Client: The target is a DUF493 domain-containing protein: MSKEQNPEAFYTKLKSQLQDTTLWPAEYLYKFIIKSELNKIAEIEAIFNHLGAVIKTKESSNGKYTSVSINVRMKNPDQVIEKYKEVAKKIEGVISL

The starting antibody Fv, numbered sequentially along each chain, is: VH: QVQLVQSGAEVKKPGASVKVSCKASGYTFTNNLIHWVRQAPGQGLEWMGYILLEEDMESYHQNFKDRVTMTRDTSISTAYMELSRLRSDDTAVYYCARAPDRISLLITAYIWGQGTTVTVSS VL: DIVMSQSPSSLSASVGDRVTITCKSSQSLSGIHVSHIFVAWYQQKPGKSPKLLIYWASKLKSGVPDRFSGSGSGTDFTLTISSLQPEDFATYYCQQTFDDDTFGQGTKLEIK

A model of the two together, with the target as the first chain:
């Protein structure tokens, strides 16, 4: 299963951890795994490109999957979570690390 | 609670292959990366790569990508690492390790298996 | 690869000493104001698997004695043991998990 079974409980705990450990704004590192399809790579990049994100991609050894690392400055924990939700909504089968 | 149990010690000759297993117990896997790290006698820790148990996705360190194959069997919650064309300098303890549960997304902690000693001698 | 250069490779110290081990990354592991730094420190005793001490560069793992502390940002990271105890004889490793995991070469700590 590539998605969190109880996503709202996950986001609630993540928000608490981010608030407790971080002074905002701050840079945040997303790591995603997606199937190596050009449209999915383009879609995930489009979610972040306008934020001045630094995006790196690496294919898996067999080429079936691509890891996507996104380093981006975020205003607050809610913005971090909003982007997780946006990725999950727009991109089928994404795995968040 | 979560435990990683590895297969037993192996003795191999140069040119052979070795396949080490790593069984996860205690929880059903979700988003579980299994990392493989080795340690030659008297030497440091050397990261080899990872495999995701839920999907057939792997990423290998450049030094190993031509000789290592990582696979998994989700029906028994087991990851495998196979290293081919063994040399004497592949003698090491091989560890599997995983990151914590997804709820602790930002914690860079490994939970380690007990290690598997692989000895390569002529 | 991000190289983690750890120093010293070995050191000897007496019980009660303050010990500092350093780790330098080949590239920054944080942005200008990154609050989560993907650096961990491990203790390993002979014949045992590594044990996590510090995560996020400075957060002490639950159950680890508070004589252990971590600090650093950017490229420079340290592990400090404020008052060395006999059970602290071990090898210590730093690890980065920012981009493909890599470990420092290790620091062997010997008790005089």
């Amino acid at each position: 299963m590539s998605k969190e079974q109880n996503p709202e409980a996950f986001y609630t705990k993540l928000k608490s951890q981010l608030q407790d450990t971080t002074l905002w704004p701050a840079e945040y590192l997303y790591k995603f795994i997606i199937k190596s399809e050009l449209n999915k790579i383009a879609e995930i990049e489009a979610i972040f490109n306008h934020l001045g994100a630094v995006i790196k991609t690496k294919e898996s050894s067999n080429g079936k999957y691509t890891s996507v690392s996104i380093n981006v400055r975020m205003k607050n924990p809610d913005q971090v979570i909003e982007k997780y939700k946006e990725v999950a909504k727009k991109i089928e089968g994404v795995i968040s690390l | 609670q979560v435990q990683l149990v590895q297969s037993g010690a192996e003795v191999k000759k140069p040119g052979a292959s070795v396949k080490v297993s790593c069984k996860a117990s205690g929880y059903t896997f979700t988003n579980n990366l299994i990392h493989w790290v080795r340690q030659a006698p008297g030497q440091g820790l050397e990261w080899m790569g990872y495999i995701l148990l839920e999907e057939d996705m792997e990423s290998y360190h450049q030094n190993f990508k031509d000789r290592v194959t990582m696979t998994r069997d989700t029906s028994i919650s087991t990851a495998y690492m196979e290293l081919s064309r063994l040399r004497s300098d592949d003698t090491a303890v091989y560890y599997c390790a995983r990151a914590p549960d997804r709820i602790s997304l930002l914690i860079t902690a490994y939970i380690w298996g007990q290690g598997t000693t692989v000895t390569v001698s002529s | 690869d991000i190289v983690m250069s750890q120093s010293p490779s070995s050191l000897s110290a007496s019980v009660g000493d303050r010990v500092t081990i350093t780790c330098k990354s080949s590239q920054s592991l944080s942005g200008i104001h990154v609050s989560h730094i993907f650096v961990a420190w491990y203790q390993q005793k002979p014949g045992k698997s590594p044990k996590l001490l510090i995560y996020w560069a400075s957060k002490l793992k639950s159950g680890v004695p508070d004589r252990f502390s971590g600090s650093g940002s950017g490229t420079d990271f340290t592990l400090t043991i404020s008052s060395l105890q006999p059970e602290d004889f071990a090898t210590y490793y730093c690890q980065q998990t920012f981009d493909d995991d890599t470990f420092g070469q290790g620091t062997k700590l010997e008790i005089k």

Consultant: All structures and outcomes here are computed rather than measured.

Client: How do you rate VH Y50R+M57L+S59A with VL D99N? VH M57 rests on target I33, S60 and Y65, VH Y50 and S59 make marginal contact, and VL D99 forms a salt bridge with target K56.

Consultant: Harmful, by prediction. The variant has no reliable pose, so contacts cannot explain the loss. The starting design stays.

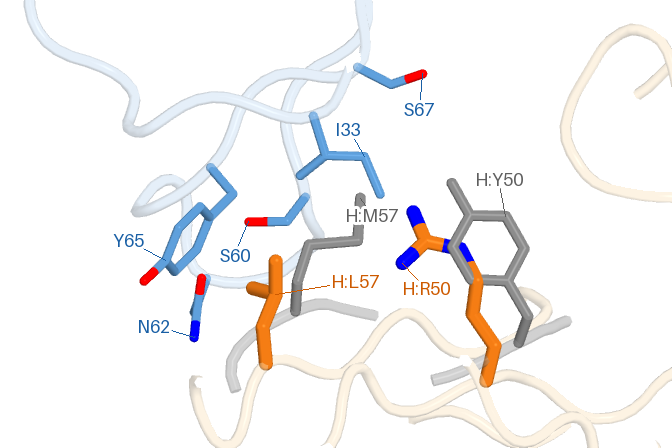
VH M57L+Y50R near target I33, S60 and Y65, with old side chains gray, new ones orange and target residues blue. Throughout, dashed lines are the polar contacts of just the one model drawn; the text counts only contacts that most of the models share.

Client: What is the net effect of VH L52R+I103M+L106F with VL F98K? VH L52 touches target I95, VH I103 target K13, and VH L106 target L14, L18 and Y28. VL F98 meets target L29 and K31.

Consultant: A predicted net loss in binding, with no dependable pose. Putting charges against nonpolar target I95 and L29 may contribute.

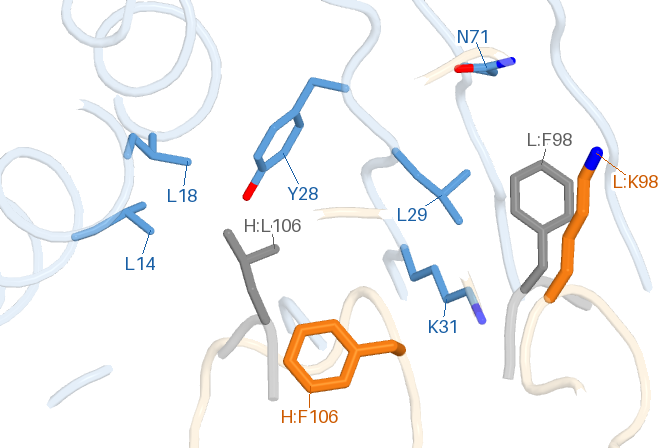
VH L106F and VL F98K, overlaid on the earlier pose, near target L14, L18, Y28 and L29.

Client: Would VH E54L+M57F+L105A with VL I37Q hurt binding? VH E54 grazes target M1, VH M57 covers target I33, S60 and Y65, and VH L105 touches target L97. VL I37 has no stable contact.

Consultant: No, it is predicted to help, and this becomes the best design so far. The pose shifts, VH F57 keeps the methionine's partners, and VL Q37 reaches target Y28, while VH L54 and A105 make no lasting contact. An aromatic ring may suit the patch around target Y65, but no substitution can be credited alone.

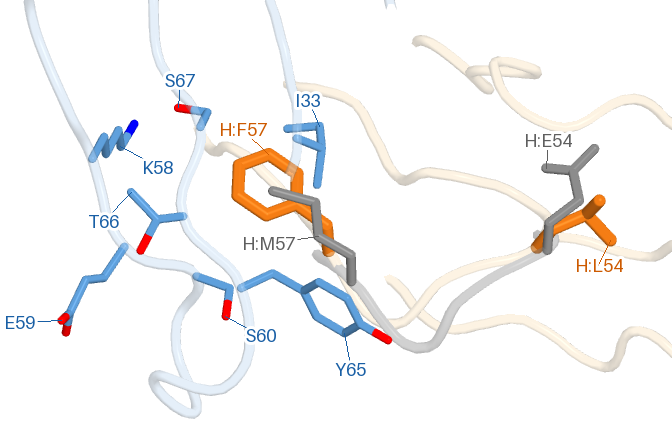
VH M57F+E54L with target I33, S60, Y65 and S67.

Client: What does VL D99E do to the interaction? The aspartate pairs with target K56.

Consultant: Nothing notable is predicted, so VL D99 stays. Glutamate keeps the salt bridge, and VH E58 gains packing on target S61. Either length of acid seems acceptable here.

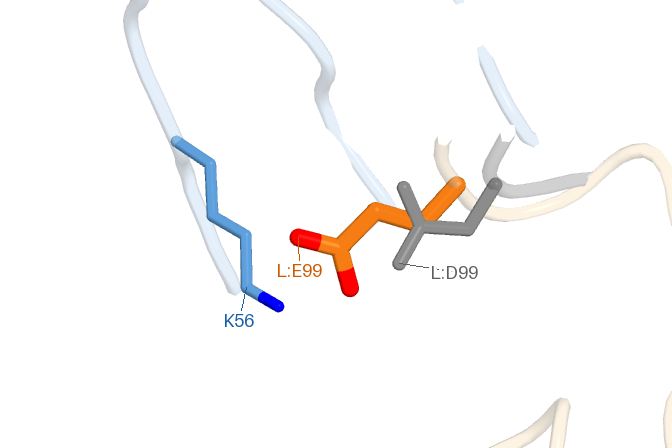
VL D99E beside target K56.

Client: Tell me if VH L33N+E55D+L106I+I107F compromises binding. VH L33 touches target L97, VH E55 target I95, and VH L106 now target F10 and L97. VH I107 brushes target Q17.

Consultant: Yes, predicted binding suffers. VH D55 still meets target I95, but VH N33 hardly reaches target L97, and VH I106 and F107 have no steady partners. The pose moves, separating VL Q37 from target Y28 and VL W56 from target L18. Lost nonpolar packing is a plausible cause.

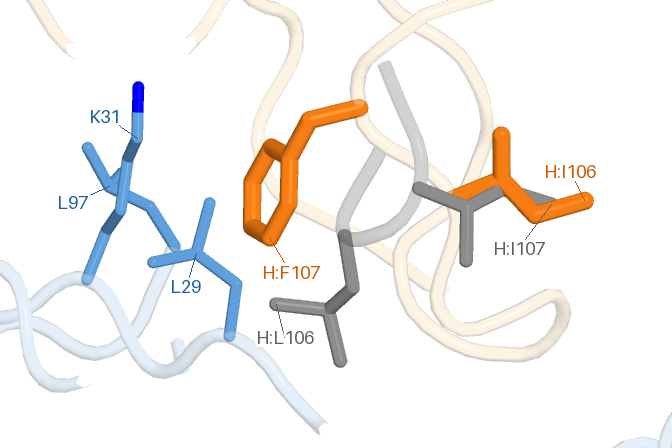
VH L106I+I107F near target L29, K31 and L97, with the old binder overlaid on the new pose.

Client: Does VH L33Y+F57Y+R102Q with VL T97L weaken the interaction? VH L33 meets target L97, VH F57 the target Y65 patch, and VH R102 target E4 and F10. VL T97 makes a backbone hydrogen bond with target K31.

Consultant: Yes, it is expected to. No trustworthy pose emerges, so removal of the salt bridge to target E4 is only one possible reason.

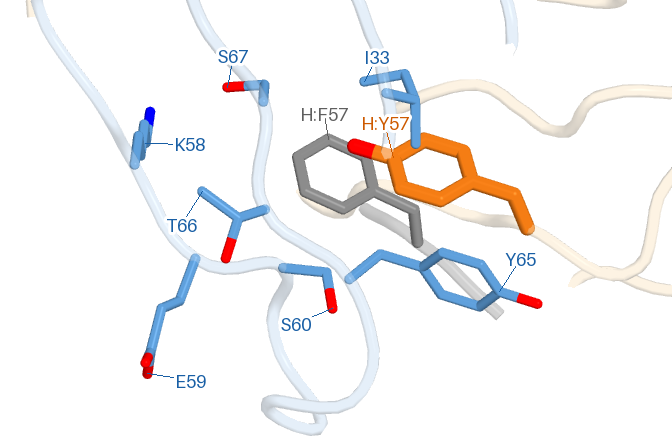
VH F57Y among target I33, S60, Y65 and S67.

Client: How do you rate VH I103V+I107Q? VH I103 lies against target F10, K13 and L14, and VH I107 skims target Q17.

Consultant: Most likely harmful, the predictions say. In a shifted pose, VH V103 keeps target F10 and L14 but loses K13, while VH Q107 only grazes target L29 and L97. The shorter valine may give up packing that glutamine does not replace.

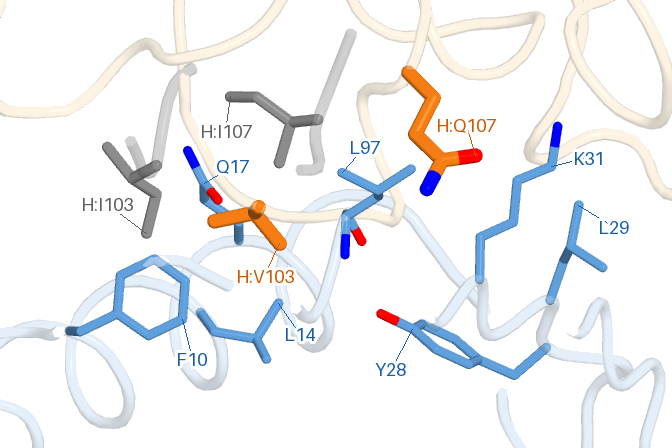
VH I103V+I107Q near target F10, L14, Q17 and L97.

Client: What is the net effect of VH E58T+R102P+Y110A with VL F98M? VH E58 hydrogen-bonds to target S61, VH R102 meets target E4 and F10, and VH Y110 has no steady partner. VL F98 contacts target L29, K31 and N71.

Consultant: A large predicted loss. Proline might distort CDR-H3, but without a credible pose the cause remains open.

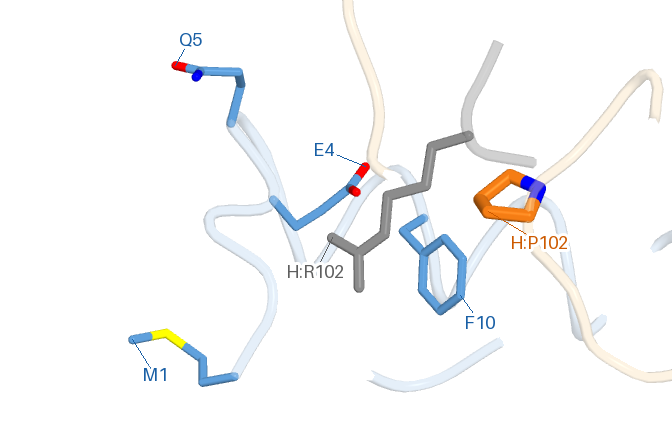
VH R102P near target E4, Q5 and F10.

Client: Would VL F38V hurt binding? This CDR-L1 phenylalanine leans on target L29.

Consultant: No, it is predicted to help, and it joins the best design so far. Valine scarcely touches target L29, but neighboring VL Q37 now packs there. The smaller side chain may let the loop settle closer.

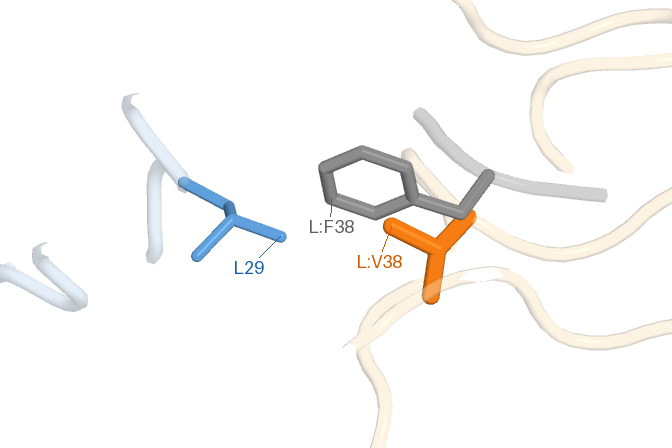
VL F38V beside target L29.

Client: What does VH F57H with VL S30F+I32Y+V38W do? VH F57 covers target I33, S60, Y65 and S67, and VL I32 meets target V54 and N71. VL S30 and V38 brush target V54 and L29, respectively.

Consultant: It greatly loosens the modelled interaction. VL F30 and W38 both reach target L29, but VL Y32 only grazes target E27. VH H57 loses target S67, and VH E58 loses a backbone hydrogen bond with target S61. Three large rings may crowd CDR-L1 despite the added contacts.

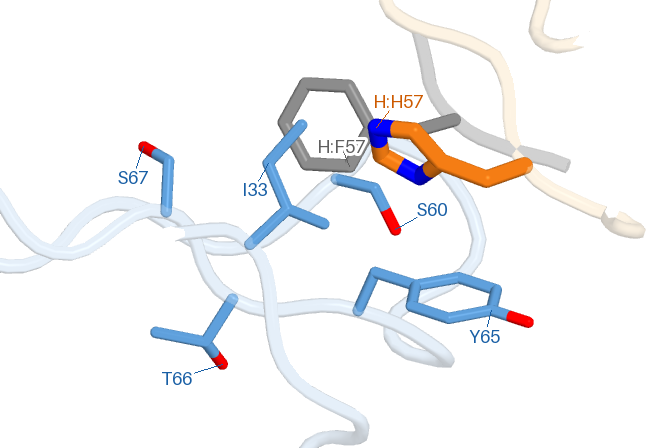
VH F57H against target I33, S60, Y65 and S67.

Client: Tell me if VL D100E compromises binding. This CDR-L3 aspartate forms a salt bridge with target K58.

Consultant: Yes, computed binding is compromised. The bridge survives and VH E58 gains packing on target S61, so the contacts do not explain it. Perhaps the longer acid fits less comfortably.

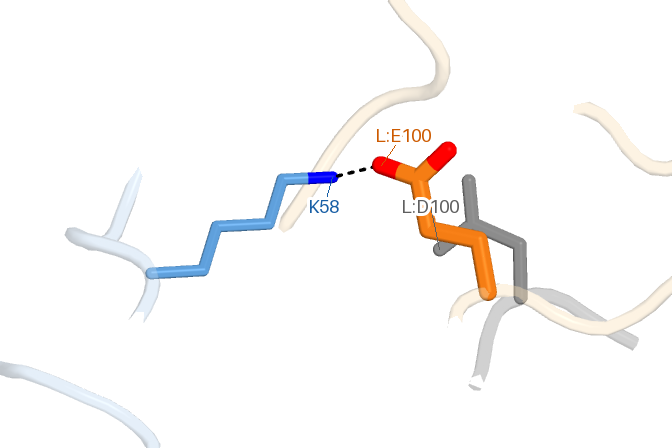
VL D100E beside target K58.

Client: Does VH L106V with VL H36L+Y55F+F98W weaken the interaction? VH L106 touches target L14, VL H36 hydrogen-bonds to target T22, and VL F98 meets target L29, K31 and N71. Framework VL Y55 has no stable contact.

Consultant: Yes, severely, by prediction. VL L36 cannot make the hydrogen bond, VL W98 keeps target L29 and K31 but loses N71, and neither VH V106 nor VL F55 holds a contact. These losses probably add up.

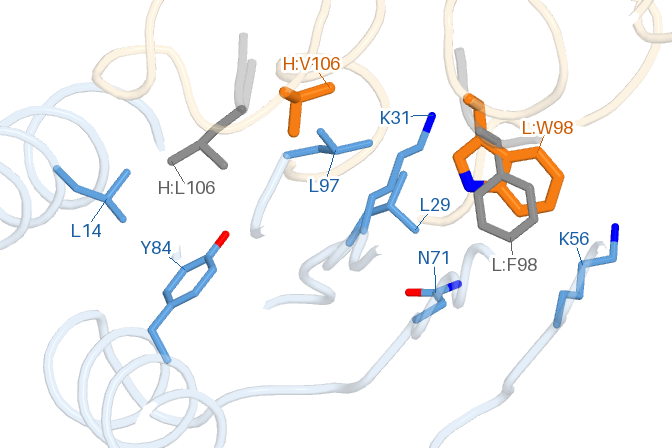
VL F98W and VH L106V near target L14, L29, K31 and N71.

Client: How do you rate VL W56S? This CDR-L2 tryptophan lies on helical target residues L18 and T21.

Consultant: Harmful to predicted binding. Serine holds no contact and the pose shifts. VL Q37 loses its hydrogen bond and packing with target L29, although VH E58 gains packing on target S61. The broad ring probably both covers the helix and steadies the pose.

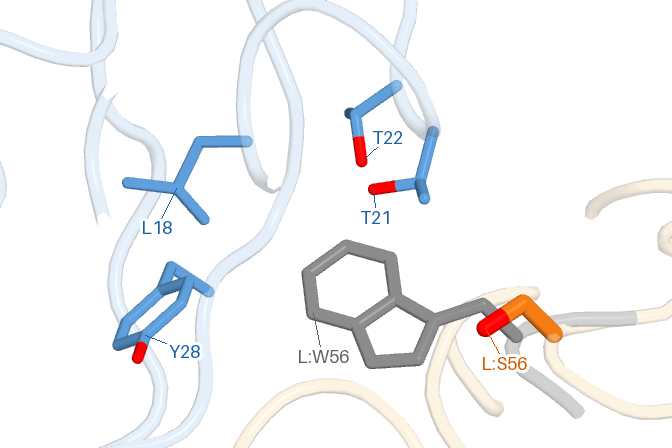
VL W56S near target L18, T21, T22 and Y28.

Client: What is the net effect of VH N31R with VL F98G? VH N31 has no steady partner. VL F98 rests on target L29 and N71 and makes a backbone hydrogen bond with target K31.

Consultant: A predicted net gain, and both enter the best design so far. VH R31 just brushes target I95 and S96, and VL G98 target L29 and K31. VL H33 gains target E27, while VL I32 leaves target V54 and VL K59 leaves target T21. Removing the ring may let CDR-L1 rearrange, though neither substitution is isolated.

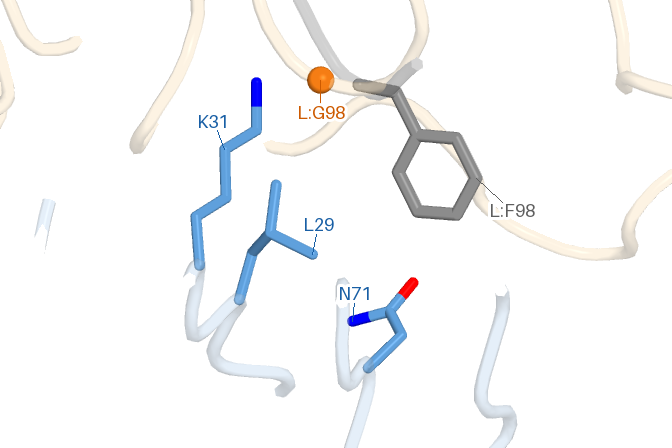
VL F98G near target L29, K31 and N71.

Client: Would VH E55Y+R102P+L106S with VL I32A hurt binding? VH E55 touches target I95, VH R102 now target L97, and VL I32 target L29 and K56. VH L106 no longer has a steady partner.

Consultant: Yes, it is predicted to hurt badly. In an altered pose, VH Y55 adds target I33, Y65 and a hydrogen bond to the target G93 backbone. The other three new residues hold no contact, and VH D56 loses its salt bridge with target K64. The losses apparently outweigh the gains.

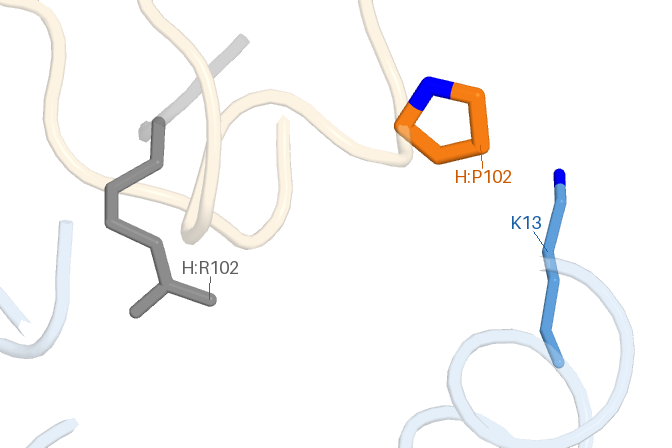
VH R102P near target K13, with the old binder overlaid on the new pose.

Client: What does VL H36S+Q37S do? VL H36 hydrogen-bonds to target T22. VL Q37 lies against target Y28 and L29 and bonds to the latter's backbone.

Consultant: It sharply loosens the predicted interaction. VL S36 merely skims target T21, and VL S37 disengages. As the pose moves, VL W56 trades target L18 for Q17, and VL T97 loses its bond to target K31. Serine is probably too short to preserve this network.

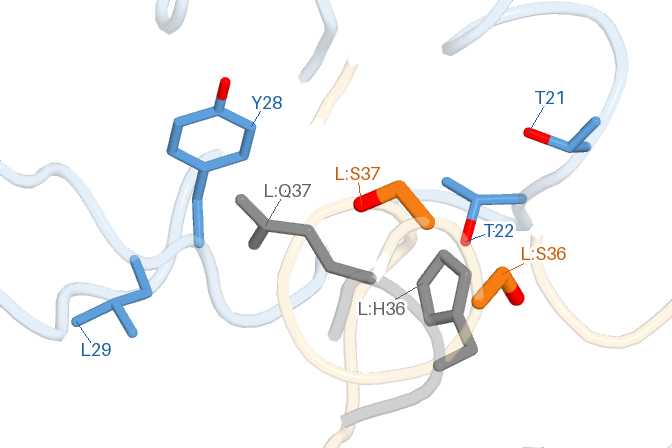
VL H36S+Q37S near target T21, T22, Y28 and L29.

Client: Tell me if VH D56Y+F57Q with VL H36S+W56Q compromises binding. VH D56 bonds to target N62 and K64, and VH F57 covers the target Y65 patch. VL H36 meets target T22, and VL W56 target L18 and T21.

Consultant: Yes, predicted binding falls steeply. No pose is reliable, but removing a salt bridge and three contacting rings plausibly strips away too much.

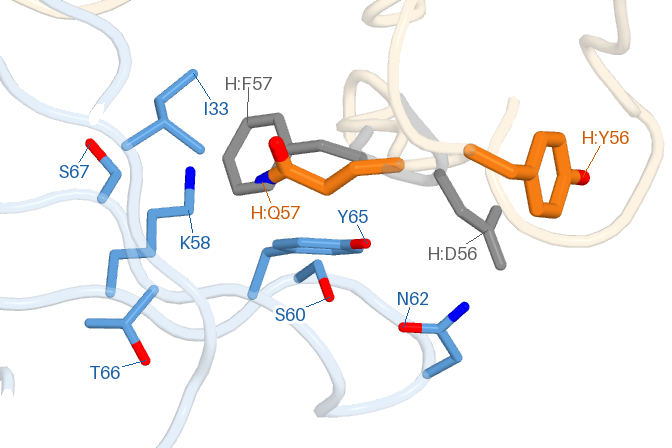
VH D56Y+F57Q near target I33, S60, N62 and Y65.

Client: Does VH E58T+R102P with VL H33S+H36R weaken the interaction? VH E58 bonds to target S61, and VH R102 touches target L97. VL H33 meets target E27 and bonds to target N71, while VL H36 bonds to target T22.

Consultant: Yes, the modelled interaction is far weaker. VH T58 and VL S33 keep only glancing contacts, and VH P102 and VL R36 have no steady ones. The links from VH D56 to target K64 and from VH S59 to target K58 also go. Losing polar bonds on both chains is the likely cause.

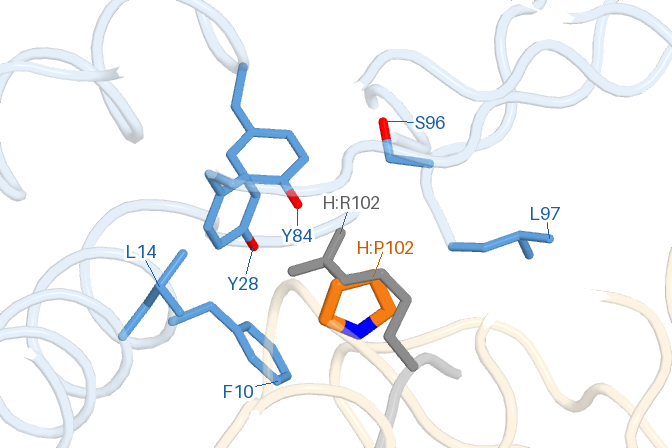
VH R102P near target F10, L14, Y28 and L97.

Client: Which design is best overall?

Consultant: The one carrying VH N31R+E54L+M57F+L105A and VL I37Q+F38V+F98G. It is predicted to bind far better than the start, with moderate confidence in its interface: VH: QVQLVQSGAEVKKPGASVKVSCKASGYTFTRNLIHWVRQAPGQGLEWMGYILLLEDFESYHQNFKDRVTMTRDTSISTAYMELSRLRSDDTAVYYCARAPDRISALITAYIWGQGTTVTVSS VL: DIVMSQSPSSLSASVGDRVTITCKSSQSLSGIHVSHQVVAWYQQKPGKSPKLLIYWASKLKSGVPDRFSGSGSGTDFTLTISSLQPEDFATYYCQQTGDDDTFGQGTKLEIK

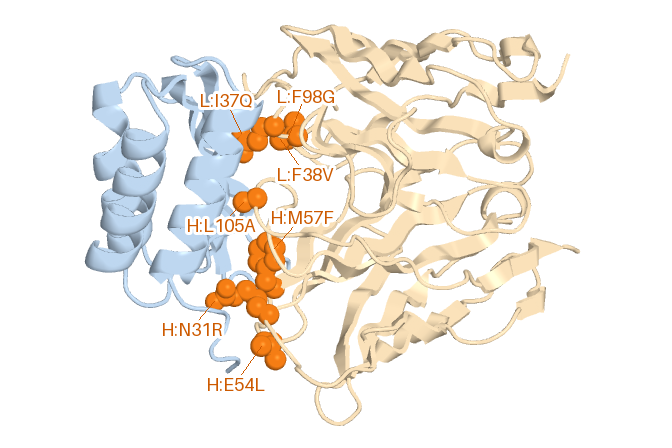
The final complex, with the target pale blue, the binder pale orange and side chains that differ from the start as orange spheres.

Client: What does this target want from a binder?

Consultant: The clearest lessons come from single substitutions. The predictions favor tryptophan at VL 56 against target L18 and T21, valine over phenylalanine at VL 38 beside target L29, and aspartate at VL 100 for target K58. Either acid serves at VL 99 for target K56.

Less certainly, combined substitutions favor phenylalanine at VH 57 on target I33 and Y65, acids at VH 56 and 58 for target K64 and S61, and leucines at VH 33 and 52 for target L97 and I95. They also favor hydrogen-bonding side chains with enough reach: VL H33 to target N71, VL H36 to target T22, and VL Q37 to the target L29 backbone. Glycine at VL 98 is favored together with arginine at VH 31.

The predictions argue against crowding CDR-L1 with large rings or trimming its hydrogen-bonding residues to serine. Proline at VH 102 also looks best avoided, since every variant carrying it fares far worse, though always alongside other substitutions.